Nanobody variants against a DUF1659 domain-containing protein

A phenylalanine on one strand of the target, a DUF1659 domain-containing protein from Bacillota, lay where all three binding loops (CDRs) of the starting nanobody met. Every structure and outcome described here was predicted by computer, and none was measured in an assay.

Target sequence: MAGWGGDFMAVDAIPVTSVLVARFAVGLDGEGNPVFRTRRWSNVKPEAADQAVYDAALALAGLQVHPLNAVQRQVTSELVEA

Starting binder: EVQLLESGGGEVQPGGSLRLSCAASGFTFSLYPMSWYRQAPGKQREWVSLILIIGSTYYAESVKGRFTISRDNAKNTLYLQMSSLRAEDTAVYYCARGEQKDEDGYRSRPDYWGQGTLVTVKP

Co-folded model of the target and the binder:
């Protein structure tokens, strides 16, 4: 019964938003733990290359004094039938 | 599983030098801040040094100018170069990984520790 006369549809992930996330070390607490804060830029095109996004993060980090700890890219994708 | 394994401890005369190593496995080493801590007999564990993902370094005041933290991401290894050692540097030295969280603001507390390596500076 199941699987006869039909196929399962393929599912595609279509990127719809891309967010640059940069995490900065804004200080140390009294126990030597770094305190991190996150900056987000939500106008990154989904198709932008990862290298271009990283380079932008370095440029933005150069405009302020807190050391950059991490660069991330968050992508939200729509899951759709192909 | 996350593993941190310290080595390089031993006995040394005052004014001497030692290099500690911490071999890391079970995680992507280059994505974590890393620290050294120490615990002398009868005392609480205290922070010694921190290195961030991008290489920025920080030191407790008591070790500035004498200790150097470094990392080799290709070898998954954290180092502590200790120079001008003093009796008060005698302790078990621990490698620690700072936690990463998916939060906009947080303290990166140690979430994994090594077993420690003993450094003894003779009187």

Residues are numbered sequentially along each chain, without an antibody scheme. The binder's CDR3 ran alongside the strand bearing that phenylalanine, F36, while CDR2 reached target L28, P34, F36, L68 and N69. Framework residues met the target's turn around E31 and G32. Each trial mutated the parent, meaning the best design so far, and was ranked against it.

Trial 1 combined D104->M and R109->L in CDR3. Binder D104 had rested on target T38 and formed a salt bridge with R40, while binder R109 only grazed target N33. With both mutations installed, the nanobody was predicted to be a far inferior binder, and the parent stayed. No reliable bound structure emerged. Losing the charge pair may have mattered, but the two mutations could not be judged separately.

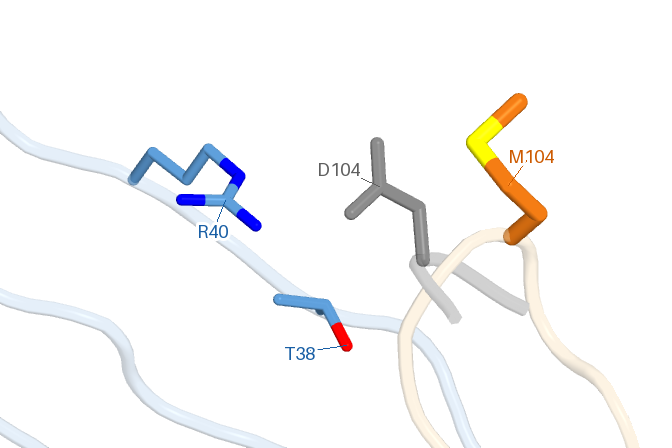
D104->M is shown with the old side chain in gray, the new one in orange, and target T38 and R40 in blue. Dashes in these pictures mark polar contacts in a single prediction; some don't hold up in repeat predictions, and the text doesn't count them.

Trial 2 paired Y58->F in CDR2 with R109->Y. The old tyrosine had leaned on target L28, and the arginine had brushed target N33. The prediction for this pair was better binding, so the variant became the parent. F58 touched target P67 as well as L28, and Y109 settled against target N33. Binder L52 and I54 gained contact with target N69, including a backbone hydrogen bond from I54, although L52 left target P34 and binder Y37 lost its bond to N33. Removing the hydroxyl plausibly suited the nonpolar L28 and P67, but this trial isolated neither mutation.

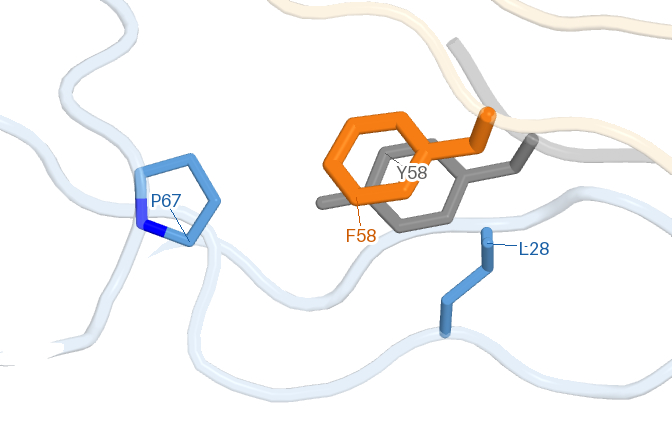
Y58->F is shown beside target L28 and P67.

Trial 3 made I54->N in CDR2. The isoleucine had lain against target L68, N69 and A70, with its backbone hydrogen-bonded to that of N69. The mutation seemed to diminish predicted affinity greatly and was dropped. The variant could not be placed confidently on the target. Asparagine can make the same backbone bond, so the likelier loss was the hydrophobic side chain that held the loop in position.

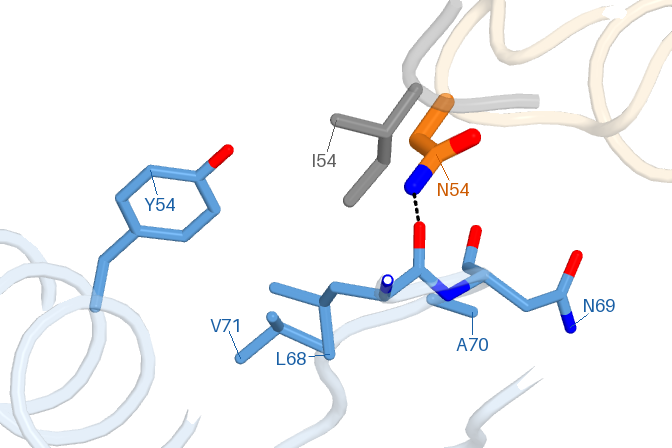
I54->N is shown with target Y54, L68, N69, A70 and V71.

Trial 4 tested S108->Y in CDR3. The serine had nestled against target P34 and F36, sharing a backbone hydrogen bond with P34. Grafting this mutation onto the parent greatly loosened its modelled grip, and serine was kept. There was no dependable complex to inspect, but a bulky ring probably could not fit where the two backbones ran so close.

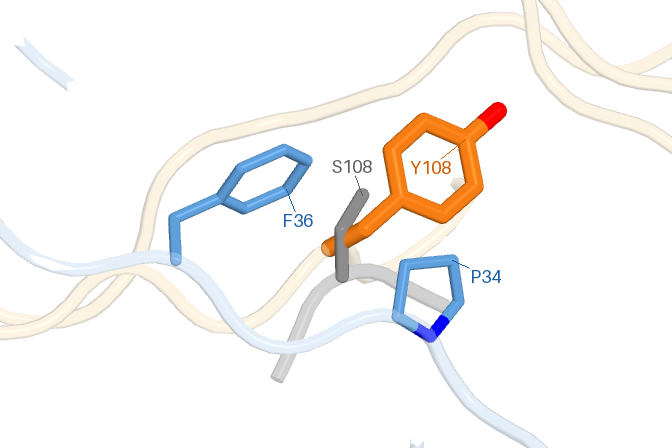
S108->Y is shown next to target P34 and F36.

Trial 5 joined Y106->S and R107->N in CDR3. Y106 had contacted target F36 through both packing and a backbone hydrogen bond. R107 had formed a salt bridge with target D29, bonded to the backbone of N33, and lain along N33 and V35. Applied to the parent, the pair strongly disfavored predicted binding and was discarded. No convincing binding mode remained. Shortening these side chains presumably sacrificed both aromatic packing and charge pairing, in unknown shares.

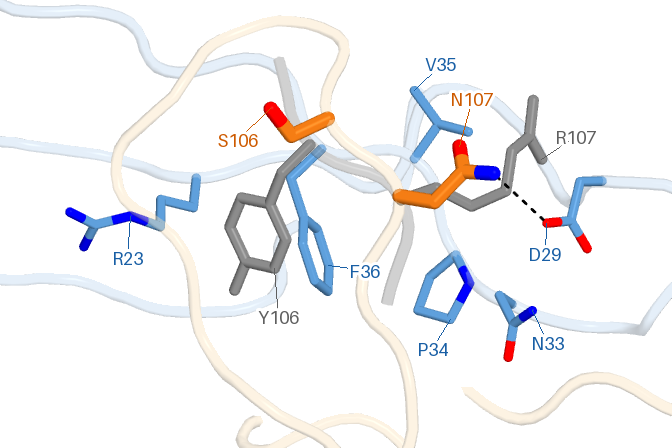
Y106->S and R107->N are shown with target R23, D29, N33, P34, V35 and F36.

Trial 6 introduced Y109->D, replacing the ring that had rested on target N33. With aspartate installed, the nanobody was predicted to be an inferior binder, so tyrosine stayed. D109 hardly reached N33, and binder W47 lost contact with target L28, although binder I54 gained contact with target Y54. The lost packing was one possible cause. Another was the added negative charge near a target turn already carrying the acidic D29 and E31.

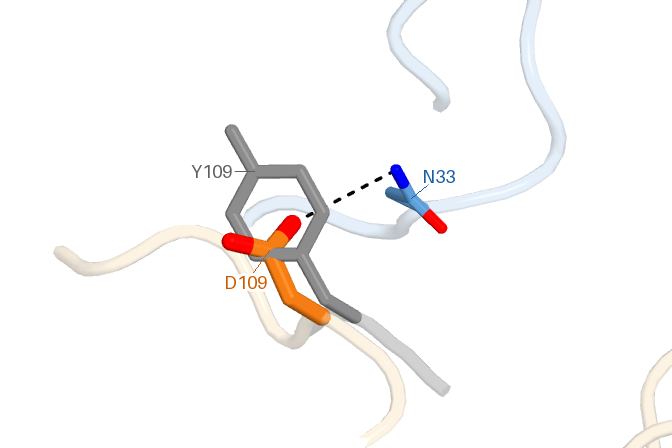
Y109->D is shown beside target N33.

Trial 7 made P110->S in CDR3, where the proline had only skimmed target N33. The computed verdict was far worse binding, and the parent was retained. The variant had no trustworthy bound structure, which so slight a contact did not explain. Because proline restricts backbone rotation, it may have been holding CDR3 in shape.

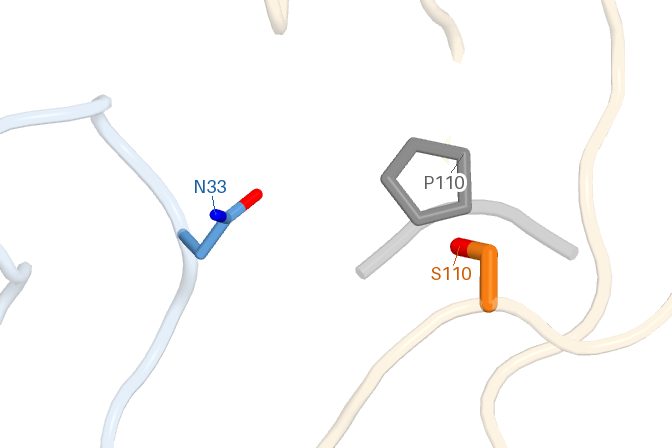
P110->S is shown near target N33.

Trial 8 tried S108->M, again replacing the serine tucked against target P34 and F36. Methionine appeared to cut predicted affinity sharply and was not kept. The binder's placement became uncertain. Since a flexible chain fared as poorly as the rigid tyrosine, size was the likely problem in both.

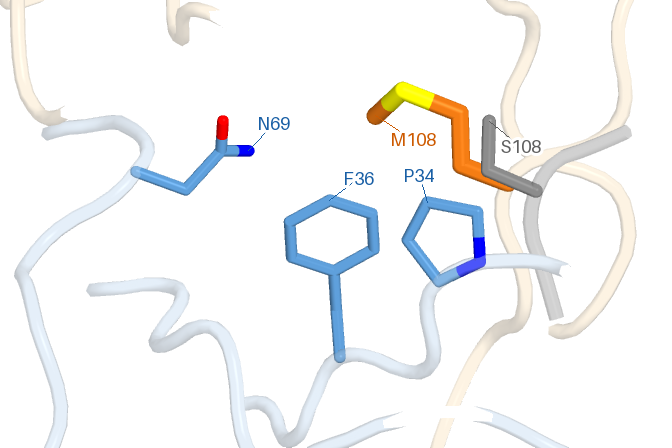
S108->M is shown with target P34, F36 and N69.

Trial 9 tested G105->E in CDR3. The glycine had shared a backbone hydrogen bond with target F36. Grafting in glutamate improved the modelled grip, and this variant became the parent. E105 gave up that bond but lay against target V35 and R37, forming a salt bridge with R37. Next door, binder D104 bonded to target T38 backbone to backbone, replacing its earlier hydrogen bond there, and recovered the salt bridge with R40 seen in the starting design. Adjacent acidic residues probably suited this basic stretch of the target.

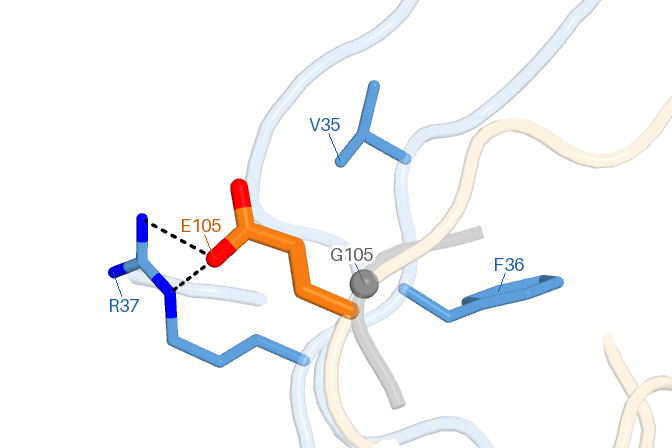
G105->E is shown with target V35, F36 and R37.

Trial 10 made Y109->R, exchanging the ring on target N33 for the starting residue. Applied to the parent, it was about neutral for predicted binding, and tyrosine remained. R109 scarcely touched N33, while binder R107 lost its packing against target D29 and its bond to the N33 backbone. Close contact at position 109 therefore looked dispensable. This pointed toward charge as the trouble with aspartate, and suggested indirectly that Y58->F had mattered more in trial 2.

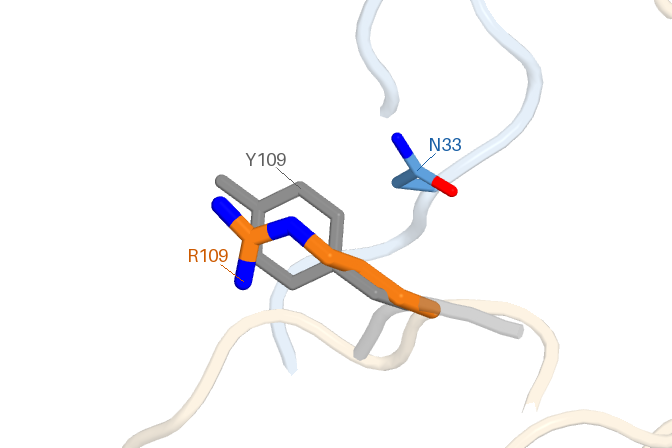
Y109->R is shown beside target N33.

Trial 11 introduced R107->Y. The arginine had stretched across target D29, N33 and V35, pairing its charge with D29 and bonding to the N33 backbone. With tyrosine installed, the nanobody was expected to be a much poorer binder, and arginine was kept. No secure binding arrangement was found. A neutral ring offers bulk but cannot form the salt bridge, so arginine's charge and reach were probably what this site needed.

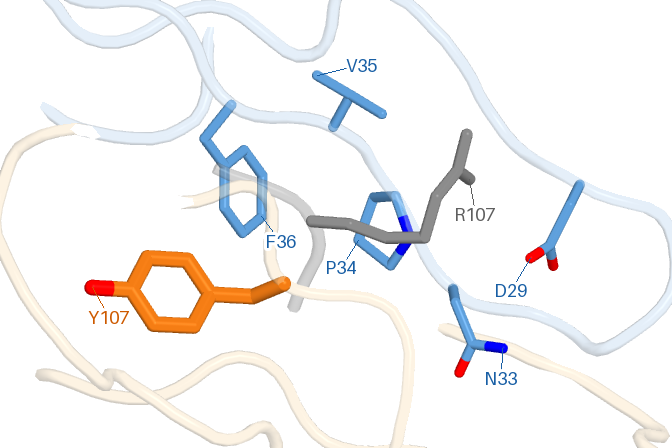
R107->Y, laid onto the parent's pose, is shown with target D29, N33, P34, V35 and F36.

Trial 12 made L52->Y in CDR2, where leucine had touched target F36 and N69. The prediction here was far worse binding, so the parent stood. The complex could not be modelled with confidence. The longer tyrosine may have crowded a space that leucine already filled.

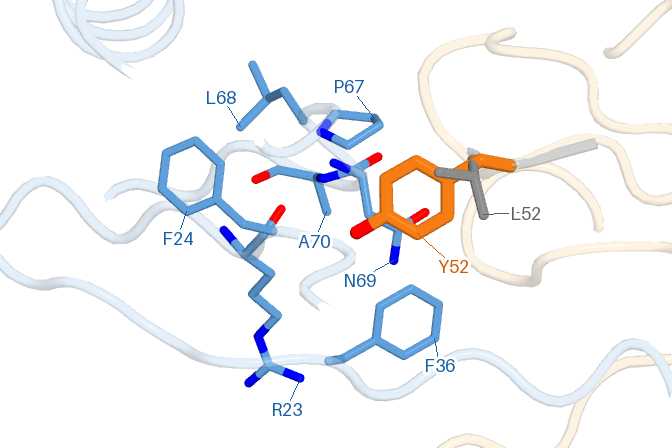
L52->Y, laid onto the parent's pose, is shown with target R23, F24, F36, P67, L68, N69 and A70.

Trial 13 tested P110->L at the proline that had lightly brushed target N33. Leucine seemed to lower computed affinity steeply and was set aside. Again there was no reliable structure to explain the loss. With polar serine and nonpolar leucine both faring badly, proline's backbone constraint looked more important than its hydrophobicity.

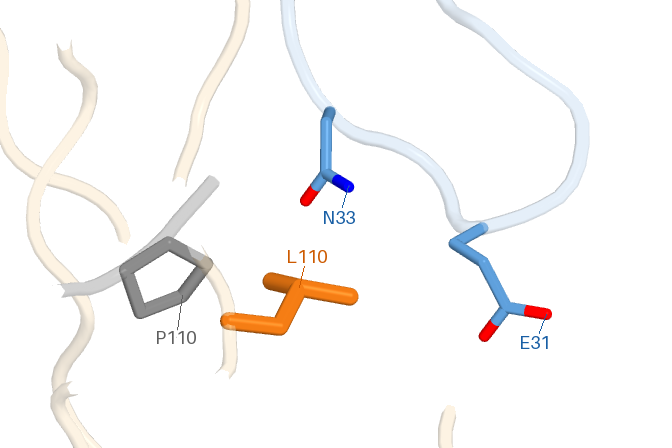
P110->L is shown near target E31 and N33.

Trial 14 introduced G98->Y near the base of CDR3, where glycine had made no consistent contact with the target. Grafting tyrosine onto the parent tightened its predicted grip, and the variant became the new parent. Y98 covered target G32 and P34 and hydrogen-bonded to the G32 backbone, while binder K101 lost its backbone bond to target R23. The ring likely filled vacant space beside the turn, where the target's glycine left the backbone accessible to a hydroxyl.

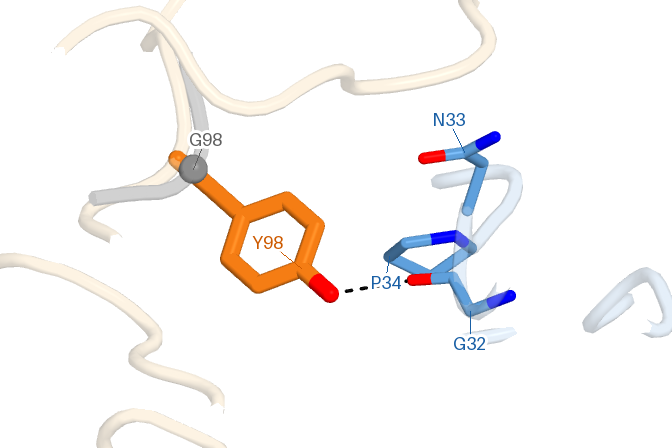
G98->Y is shown with target G32, N33 and P34.

Trial 15 repeated Y109->R with Y98 present, again replacing the ring that lay on target N33. Applied to this parent, the mutation left predicted binding about the same and was not carried forward. This time arginine also rested against N33, suggesting that either side chain could serve there.

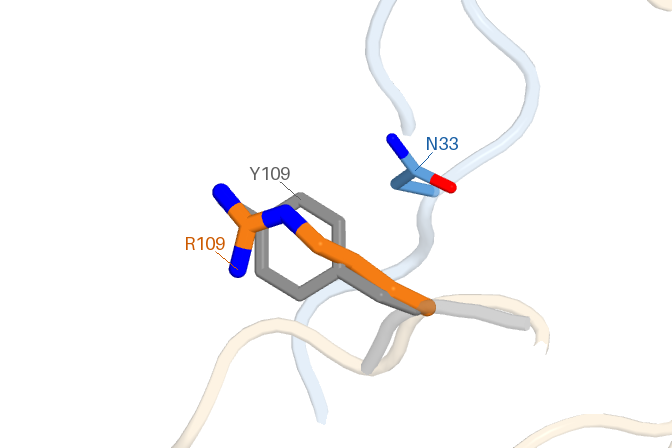
Y109->R is shown with target N33.

Trial 16 made L52->N, replacing the leucine that contacted target F36 and N69. With asparagine installed, the nanobody was predicted to be a far inferior binder, and leucine stayed. No credible bound structure resulted. Asparagine is close to leucine in size but polar, so together with the tyrosine result it implied that both fit and hydrophobicity mattered.

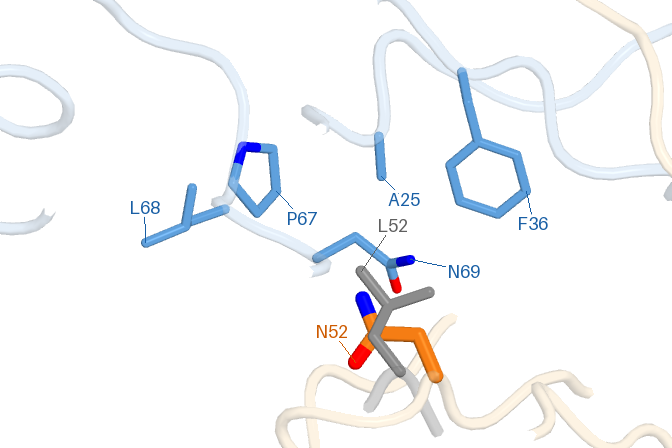
L52->N is shown with target A25, F36, P67, L68 and N69.

The best design was the variant from trial 14, carrying Y58->F, G98->Y, G105->E and R109->Y. It ranked far above the start in predicted binding, and its interface was modelled with confidence.

Final binder: EVQLLESGGGEVQPGGSLRLSCAASGFTFSLYPMSWYRQAPGKQREWVSLILIIGSTFYAESVKGRFTISRDNAKNTLYLQMSSLRAEDTAVYYCARYEQKDEDEYRSYPDYWGQGTLVTVKP

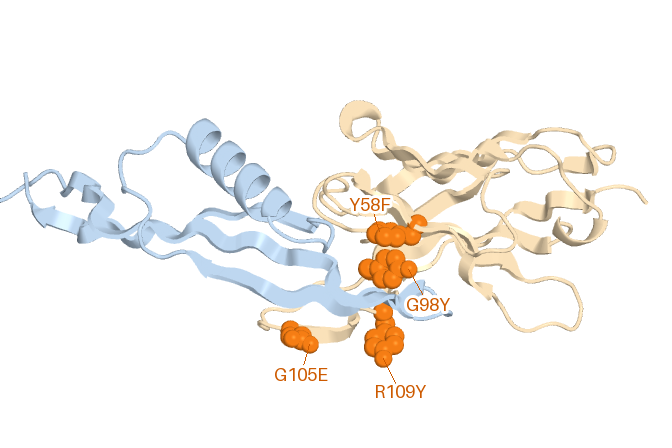
The whole final complex is shown with the target in pale blue, the binder in pale orange, and side chains that differ from the start as orange spheres.

The predictions favored a CDR3 that paired its backbone with target P34, F36 and T38 through binder positions 108, 106 and 104. Along that strand they favored matched charges: binder R107 opposite target D29, and binder E105 and D104 opposite target R37 and R40. Binder Y98 covered the target's turn and binder Y106 lay on target F36, although Y106 and D104 were never mutated alone. A small serine suited position 108, and proline suited 110 despite its minimal contact.

In CDR2, the predictions favored nonpolar side chains: leucine at 52 against target F36 and N69, isoleucine at 54 against target L68 to A70, and probably phenylalanine at 58 against target L28 and P67. Binder position 109 accepted tyrosine or arginine. The changes predicted to be worth avoiding were bulk at 108, asparagine at 52 or 54, tyrosine at 52, aspartate at 109, and loss of the arginine at 107 or the proline at 110.